# Design review: an antibody Fv against a head-tail joining protein

The target was a head-tail joining protein from Paracoccaceae, possibly one domain of it.

Target sequence: MTAFAAALDALFADAHLARDVVYTAEGGAPSLVRAILRRPDDVTGFGEAHISSQTTRLDLRLAEVANPRPGDRIEIDGDAFLIQGEPVRDRGRLVWTVELCPA

Starting Fv, with heavy chain (HC) and light chain (LC) each numbered sequentially: VH: EVQLVESGGGLVQPGGSLRLSCAASGYNIGKRNTNWVRQAPGKGLEWMGWISLRFDQTIYADSVKGRFTFSLDTSKSTAYLQMNSLRAEDTAVYYCARAQRFLLLDYWGQGTLVTVSS VL: DIQMTQSPSSLSASVGDRVTITCKASQNINSYVAWYQQKPGKAPKALIYSASTLQSGVPYRFSGSGSGTDFTLTISSLQPEDFATYYCQQIKIFPGTFGQGTKVEIK

Modelled complex:
Amino acid sequence: MTAFAAALDALFADAHLARDVVYTAEGGAPSLVRAILRRPDDVTGFGEAHISSQTTRLDLRLAEVANPRPGDRIEIDGDAFLIQGEPVRDRGRLVWTVELCPA
Amino acid sequence: EVQLVESGGGLVQPGGSLRLSCAASGYNIGKRNTNWVRQAPGKGLEWMGWISLRFDQTIYADSVKGRFTFSLDTSKSTAYLQMNSLRAEDTAVYYCARAQRFLLLDYWGQGTLVTVSS
Amino acid sequence: DIQMTQSPSSLSASVGDRVTITCKASQNINSYVAWYQQKPGKAPKALIYSASTLQSGVPYRFSGSGSGTDFTLTISSLQPEDFATYYCQQIKIFPGTFGQGTKVEIK
């Protein structure tokens, strides 16, 4: 367990930053996992508009979801979504970021 | 107010069949997952399975897979448990329960007794 | 399957006692455990979910703690209505396994 892994576990345990979602791999049984909603940040600095995203994005820990795939299902507060596009893995190989579309 | 009422229990011979009903009121049975749990006399709780329209899945515990079938009739707000090839070890009180927060069972019926005996 | 092992299987206690029941999961379930109370002849009643969150209407003398594999239900001052059997359940994955139960009896 690295210091980064321990810090990420604390982040995903935080009641304000993270939430419970239901993840279902295609053909698999559902399970509860912790996820963090991601919003686009303004990457261009003060005074420039950033493009508003209509796509929900989530961070998932590899320890809970080893290999998310397009078409896998996420349920958030009773609303169903599908993972769209290829999930993106961080450089440390600890976190997936997935984009969601309504199911 | 949320309420679940089981019915259809009784005495049945080994190898027989029985259908239990679970009438739900106060919520949309099609939008919540219905679980079946049984408890043999003097024993603990055994999760038997789940039927979910939301996940388009029915999942059975190994102990009942192949012999028991769950179904829903959303127009009657009723879940059904069809039990076939009954054995003495199936003697139990059978509960239906509504899931919350995935597998948390927040509302339970009062149970119906099934006795499998010669 | 995730096994849930409760300890002790039974205990005797007096009104006013502090009671502690433990539950151990065979693998990490984060905080995804629920606790139930069952009185004789009655359906179980949910007390706690997510290890430590009380269900609405549950008295504050009940509390839960733990994460990972080790979980505890505590009754801080046992009342006459608390003599019952208590079950833990993991609520993370299928099958949603229960512990074998802990019977709390009057001494």

All structures and binding outcomes here came from computation, and none was measured.

## Design 1: LC position 32

The variant with LC Y to I at position 32 was predicted to bind far worse than the starting design. In CDR-L1, the tyrosine had hydrogen-bonded to target D20 and lain against D20, L32, V33 and R34. The variant could not be placed reliably, so its contacts were unknown, but isoleucine has neither the hydroxyl nor the broad ring that likely suited this patch.

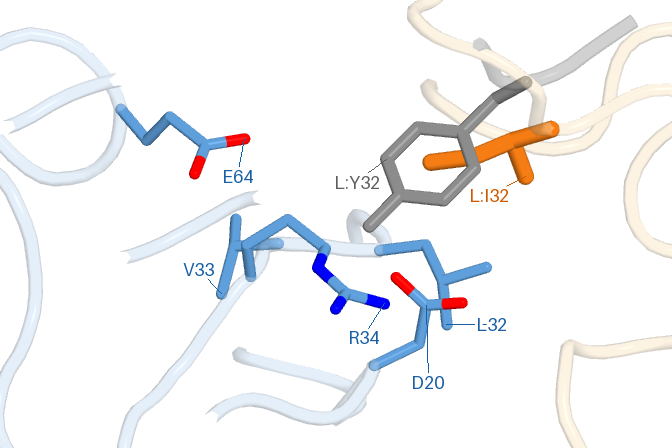
LC Y to I at position 32 near target D20, L32, V33 and R34, with the old side chain gray, the new one orange and target residues blue. The close-ups each come from a single predicted structure, whose polar contacts are dashed; the text follows the consensus of the predictions, so the two can differ.

## Design 2: HC position 103

Versus the running best, still the starting design, HC L to P at position 103 was predicted to bind worse. This CDR-H3 leucine had made no lasting contact, whereas proline reached target L32. Contacts shifted elsewhere too: HC F55 left target V22 and P30 and met A80. Proline's constrained backbone may have reshaped the loop and disturbed the wider fit.

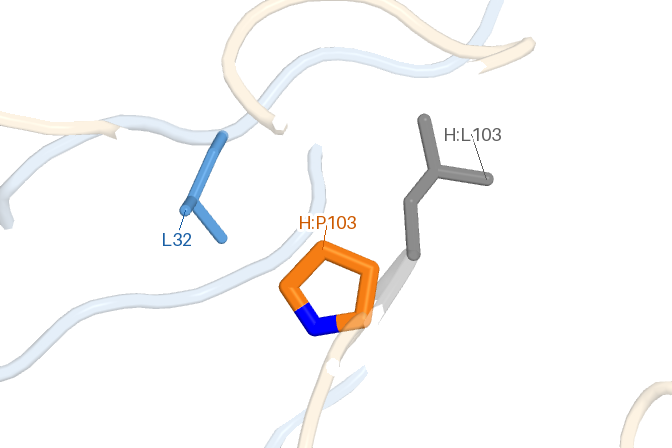
HC L to P at position 103 beside target L32, with the old binder overlaid on the new pose.

## Design 3: LC positions 30 and 92

Once LC N to F at position 30 and K to Y at position 92 were introduced, the modelled interaction weakened. Both original residues had engaged target E64, LC N30 by a hydrogen bond and LC K92, in CDR-L3, by a salt bridge. The phenylalanine rested on target A63 and E64, and the tyrosine on L32, while LC Y32 switched its hydrogen bond from target D20 to E64. Added packing apparently did not repay the polar losses.

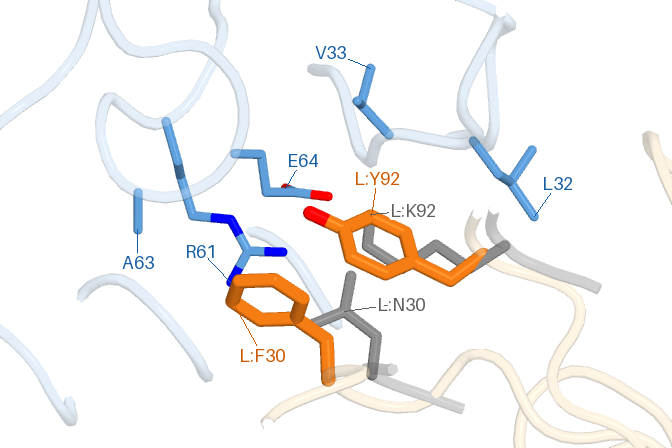
LC N to F at position 30 and K to Y at position 92, near target L32, A63 and E64.

## Design 4: HC position 55

The variant with HC F to Y at position 55 was expected to bind more strongly, and became the running best. This CDR-H2 ring stayed against target V22, P30 and R73, and now hydrogen-bonded to E75. Giving that carboxylate a polar partner while keeping the ring likely explained the gain, although HC R54 lost its backbone hydrogen bond to target R73.

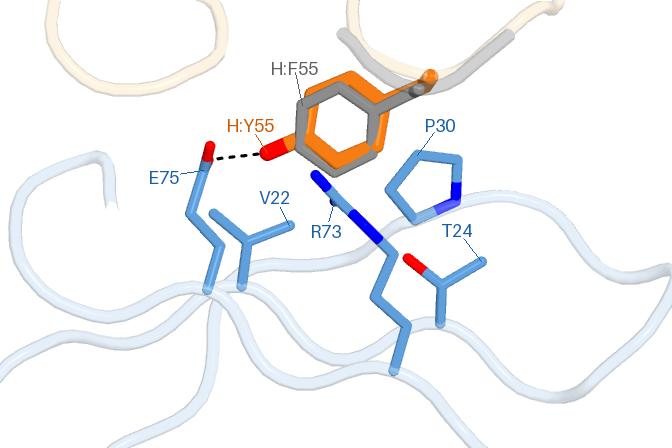
HC F to Y at position 55 among target V22, P30, R73 and E75.

## Design 5: HC positions 55 and 101

HC Y to Q at position 55 with R to Y at position 101 was a large predicted regression from the running best. Glutamine still bonded to target E75 but gave up the ring's contacts with V22, P30 and R73. In CDR-H3, the arginine had only grazed target L32, while tyrosine packed there and bonded to D20. Losing the ring at HC 55 may have outweighed that gain, but neither mutation was tested alone.

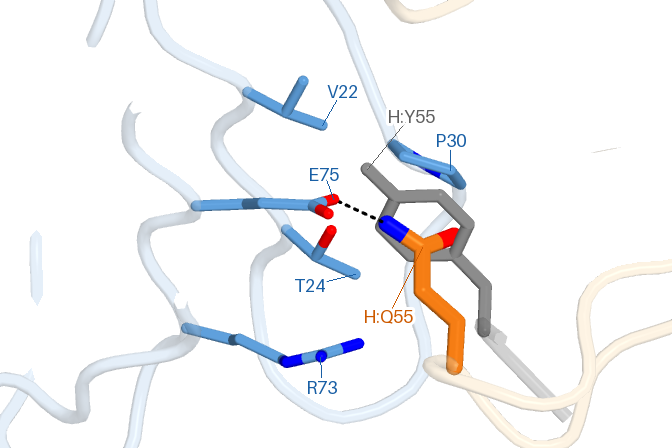
HC Y to Q at position 55 near target V22, P30, R73 and E75.

## Design 6: HC position 54, LC positions 32 and 91

The variant combining HC R to Q at position 54, LC Y to I at position 32 and LC I to M at position 91 was predicted to bind far worse. Glutamine reduced the salt bridge with target E75 to a hydrogen bond. LC I32 touched only target L32, abandoning D20, V33 and R34, and LC 91 stayed peripheral. Given design 1, the missing tyrosine was the likeliest cause.

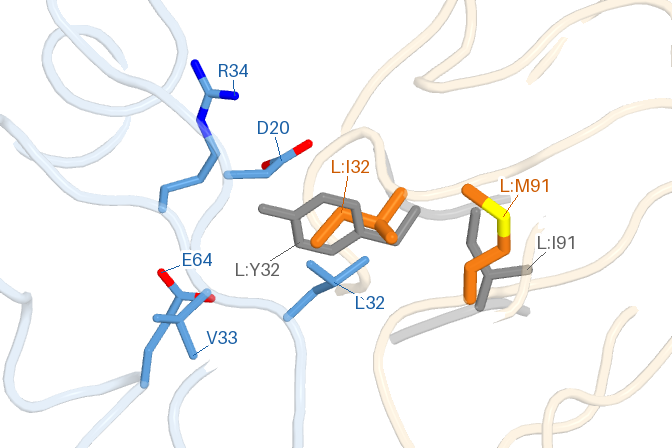
LC Y to I at position 32 and I to M at position 91, with target D20, L32, V33 and R34.

## Design 7: HC positions 54, 55 and 59

Versus the running best, HC R to Y at position 54, Y to Q at position 55 and I to M at position 59 gave far worse computed binding. HC Y54 and Q55 both hydrogen-bonded to target E75, and the methionine settled against target P30. However, the salt bridge to E75 was gone, as was the ring over target V22, P30 and R73. The tyrosine at HC 54 lay on target G78 and apparently could not stand in for that ring.

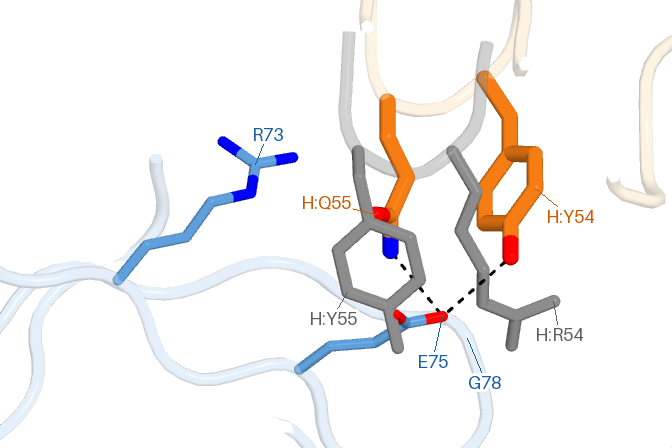
HC R to Y at position 54 and Y to Q at position 55 near target R73, E75 and G78, with the old binder overlaid on the new pose.

## Design 8: HC position 59, LC position 93

With HC I to F at position 59 and LC I to V at position 93 introduced, the predicted interaction weakened. HC I59 had brushed target A29 and P30, but phenylalanine found no stable contact. LC 93 only skimmed target S31 with either side chain. The cost may have been indirect, since packing was lost between HC R54 and target E75 and between LC Y32 and target R34.

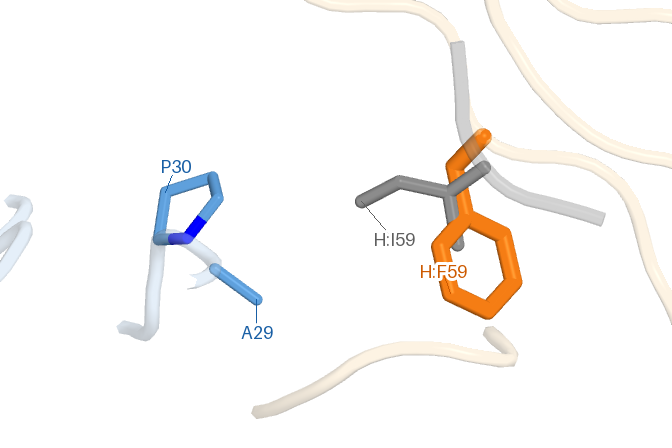
HC I to F at position 59 near target A29 and P30.

## Design 9: HC position 102, LC position 91

The variant with HC F to V at position 102 and LC I to V at position 91 was expected to bind less strongly. The CDR-H3 phenylalanine had spanned target V22, P30, S31 and L32, while valine reached only V22 and P30. LC 91 remained marginal. Valine was plausibly too short at HC 102, and a new salt bridge from HC R101 to target D20 did not rescue the design.

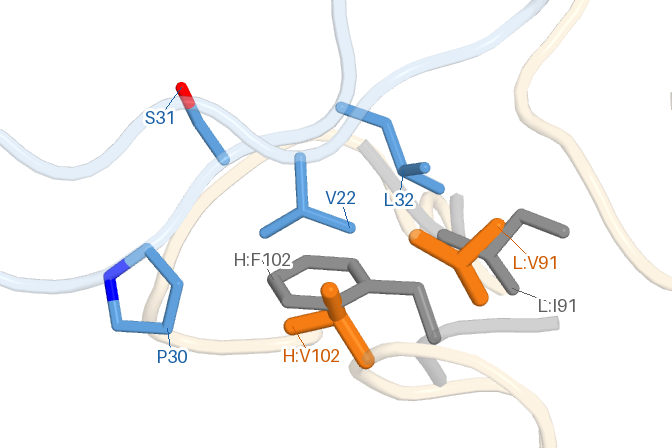
HC F to V at position 102 and LC I to V at position 91, with target V22, P30, S31 and L32.

## Design 10: HC position 102, LC positions 92 and 94

HC F to Y at position 102, LC K to G at position 92 and LC F to L at position 94 together marked a large computed regression. No dependable structure of the complex emerged. Glycine necessarily removed the side chain that had bonded to target E64 and the L32 backbone, and the other mutations altered rings that had rested on target P30. Their contributions could not be separated.

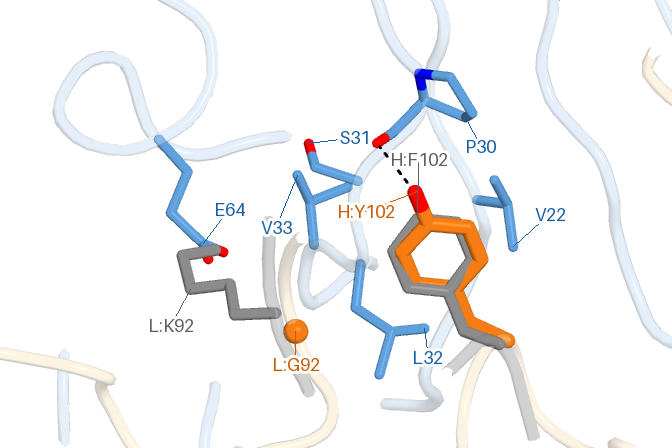
HC F to Y at position 102 and LC K to G at position 92, with target V22, P30, L32 and E64.

## Design 11: HC position 54

The variant with HC R to K at position 54 was predicted to bind about equally, and was not carried forward. Lysine kept the salt bridge to target E75. It lost arginine's hydrogen bond to the target G78 backbone, but also its close approach to the positively charged target R73. These effects may have cancelled.

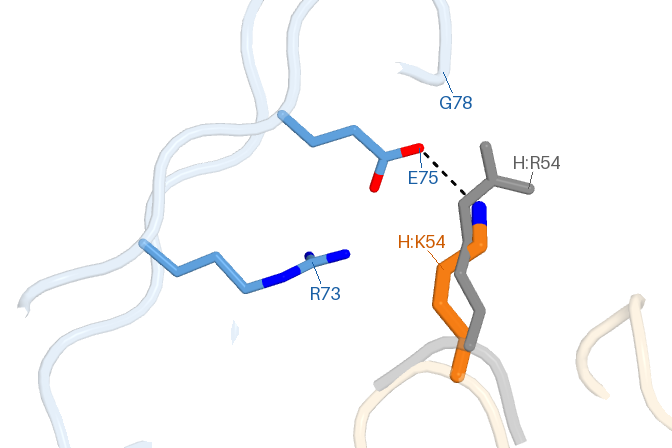
HC R to K at position 54 near target R73, E75 and G78.

## Design 12: HC positions 55 and 56

Versus the running best, HC Y to F at position 55 with D to G at position 56 was predicted to bind far worse. Phenylalanine undid design 4, forfeiting the hydrogen bond to target E75, and this time also left P30 and touched A80. Neither residue at HC 56 held a steady contact, but glycine might have loosened CDR-H2 and compounded the loss.

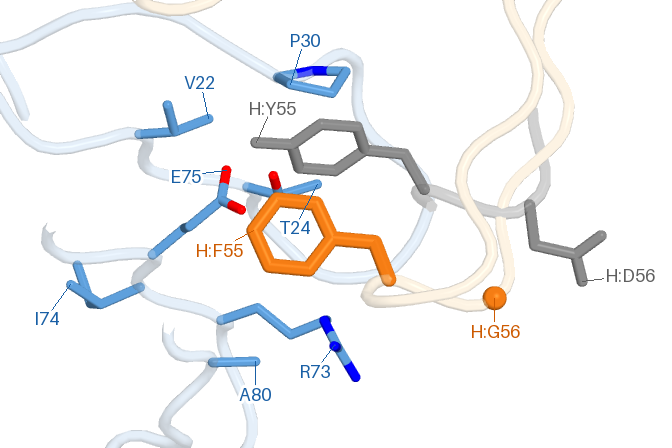
HC Y to F at position 55 and D to G at position 56, with target P30, R73, E75 and A80.

## Design 13: HC position 102, LC position 92

Once HC F to L at position 102 and LC K to L at position 92 were introduced, the modelled interaction weakened sharply. The binder's placement was too uncertain to read new contacts. Leucine at LC 92 could not have reproduced lysine's side-chain bonds to target E64 and L32, a plausible cause, though this design did not separate it from removing the ring at HC 102.

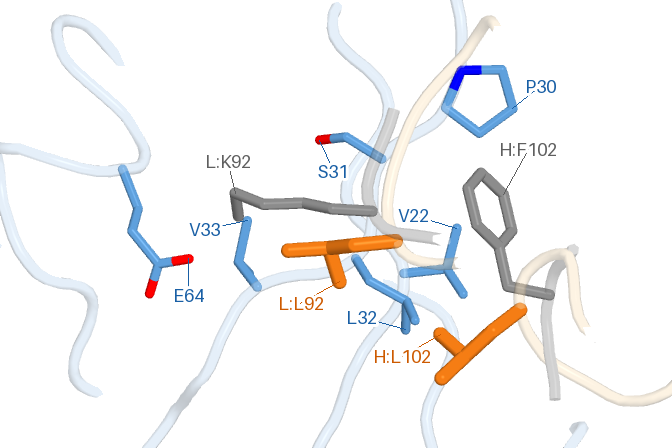
HC F to L at position 102 and LC K to L at position 92 near target P30, L32 and E64, with the variant overlaid on the earlier pose.

## Design 14: LC position 91

The variant with LC I to M at position 91 was expected to bind about as strongly as the running best, which remained design 4. Both side chains at this CDR-L3 position scarcely reached target L32, so there was probably little to gain or lose.

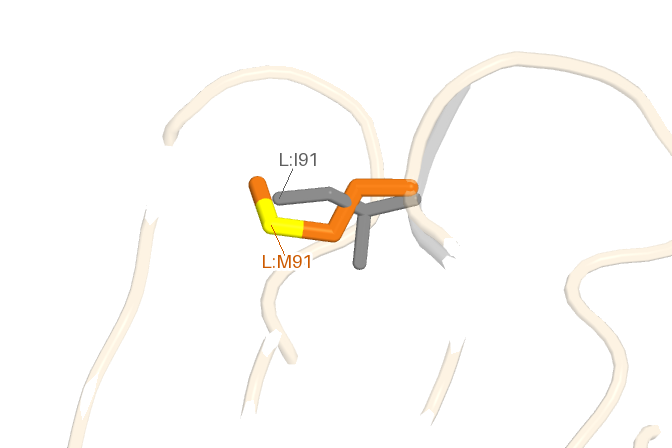
LC I to M at position 91, with no target residue near enough to draw.

## Design 15: HC positions 33 and 102

HC N to D at position 33 with F to L at position 102 was a predicted improvement, and became the running best. Leucine held target V22, P30 and S31 but released L32, while neighboring HC R101 now lay against target V22 and L32. HC Y55 gained a hydrogen bond to target R73, and HC R54 no longer crowded that arginine, though it lost its bond to target G78.

HC 33, in CDR-H1, had no persistent contact before or after. Repacking of CDR-H3 may have helped, but neither mutation could be credited alone.

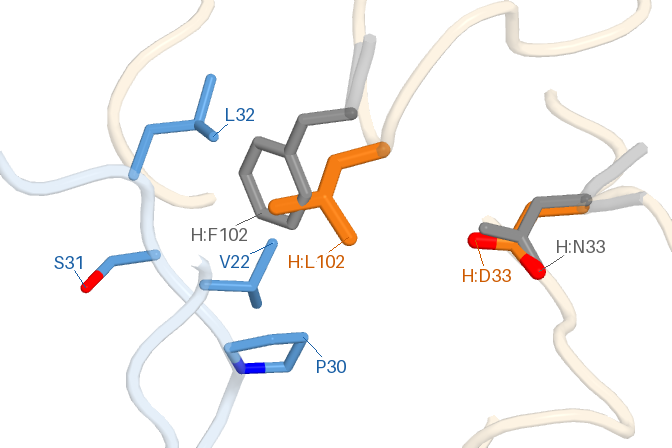
HC N to D at position 33 and F to L at position 102, with target V22, P30, S31 and L32.

## Design 16: HC positions 55, 57 and 59

The variant with HC Y to F at position 55, Q to E at position 57 and I to L at position 59 was predicted to bind worse. Phenylalanine kept the packing but not the hydrogen bonds to target R73 and E75. Glutamate, lacking glutamine's amide donor, lost the bond to the target G28 backbone, and leucine drew back from target A29. The missing CDR-H2 hydrogen bonds were a likely explanation.

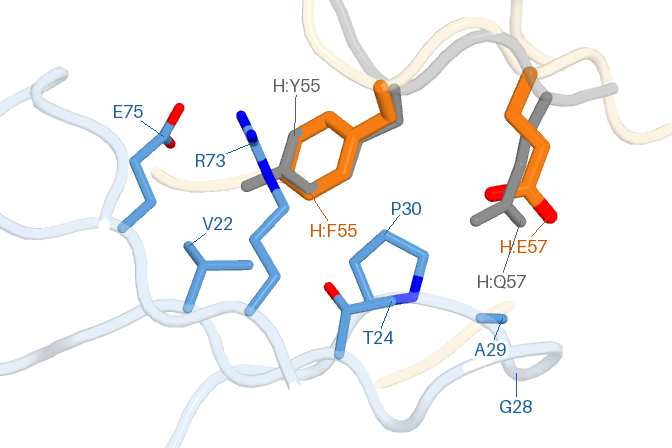
HC Y to F at position 55 and Q to E at position 57, with target G28, P30, R73 and E75.

## Design 17: HC positions 54 and 101, LC position 91

Versus the running best, HC R to K at position 54, HC R to I at position 101 and LC I to V at position 91 gave better computed binding, and all were carried forward. Lysine kept the salt bridge with target E75 and also packed against it. HC I101 took over arginine's contacts with target V22 and L32, LC V91 stayed at the fringe, and LC N30 gained a hydrogen bond to target R61.

The lysine alone had been neutral in design 11, so an uncharged side chain on the hydrophobic patch was an attractive but unproven explanation.

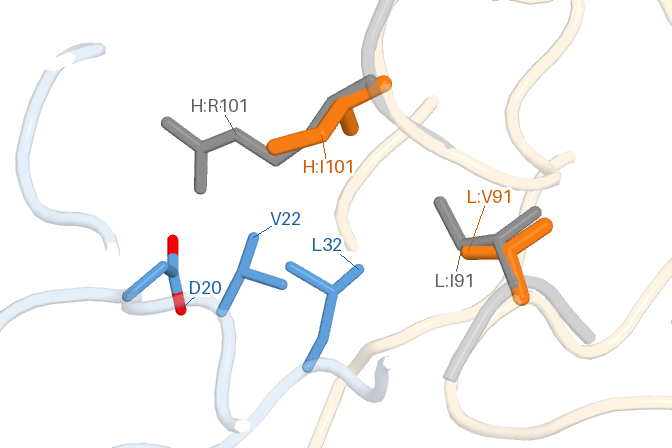
HC R to I at position 101 and LC I to V at position 91, with target D20, V22 and L32.

## Design 18: LC position 92

Once LC K to R at position 92 was introduced, the predicted interaction weakened. The main-chain hydrogen bond with target L32 survived, but the side-chain bond to that residue's backbone and the salt bridge to target E64 did not. Positive charge alone seemed insufficient; lysine's compact amino group may have fitted where arginine's broad guanidinium could not.

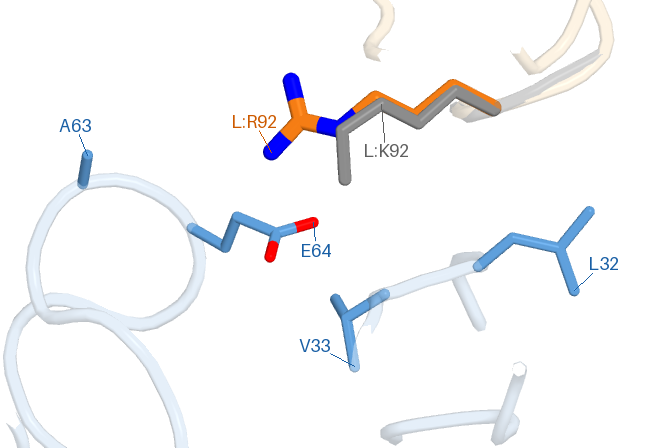
LC K to R at position 92 near target L32, V33, A63 and E64.

## The final design and what the predictions favored

Design 17 was the best overall, predicted to bind far better than the start, with a confidently modelled interface. It combined the mutations of designs 4, 15 and 17, giving HC D33, K54, Y55, I101 and L102, and LC V91.

Final sequence: VH: EVQLVESGGGLVQPGGSLRLSCAASGYNIGKRDTNWVRQAPGKGLEWMGWISLKYDQTIYADSVKGRFTFSLDTSKSTAYLQMNSLRAEDTAVYYCARAQILLLLDYWGQGTLVTVSS VL: DIQMTQSPSSLSASVGDRVTITCKASQNINSYVAWYQQKPGKAPKALIYSASTLQSGVPYRFSGSGSGTDFTLTISSLQPEDFATYYCQQVKIFPGTFGQGTKVEIK

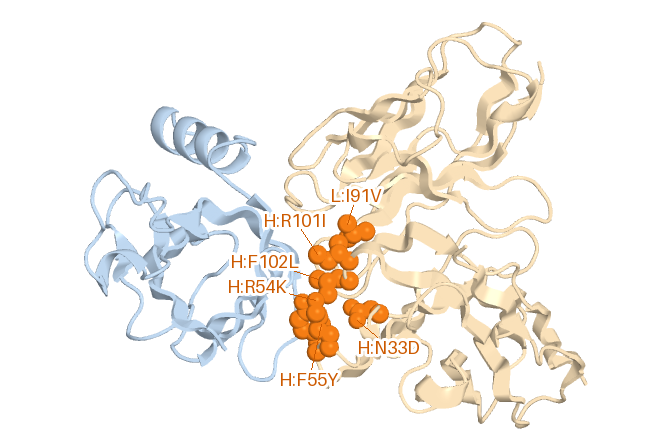
The whole final complex, with the target pale blue, the binder pale orange and side chains that differ from the start as orange spheres.

On the LC, the predictions favored keeping the original polar contacts: Y32 across target D20 and L32 to R34, K92 between target E64 and the L32 backbone, and N30 bonding to target R61 and E64. Single mutations supported the tyrosine and lysine most directly. LC F94 and HC W50 supplied rings against target P30, while LC 91 tolerated other nonpolar residues.

On the HC, they favored tyrosine at 55, covering target V22, P30 and R73 while bonding to E75, and a positive residue at 54 to pair with that glutamate. Combined mutations suggested a hydrogen-bond donor at HC 57 for target G28, isoleucine at HC 59 by target A29, and medium-sized aliphatic residues at HC 101 and 102 over target V22 and P30 to L32.

The predictions argued against removing either key tyrosine, replacing LC K92 even with arginine, and placing proline at HC 103. Glycine at HC 56, valine at HC 102 and a neutral residue at HC 54 also looked unfavorable, though each was tried only alongside other mutations.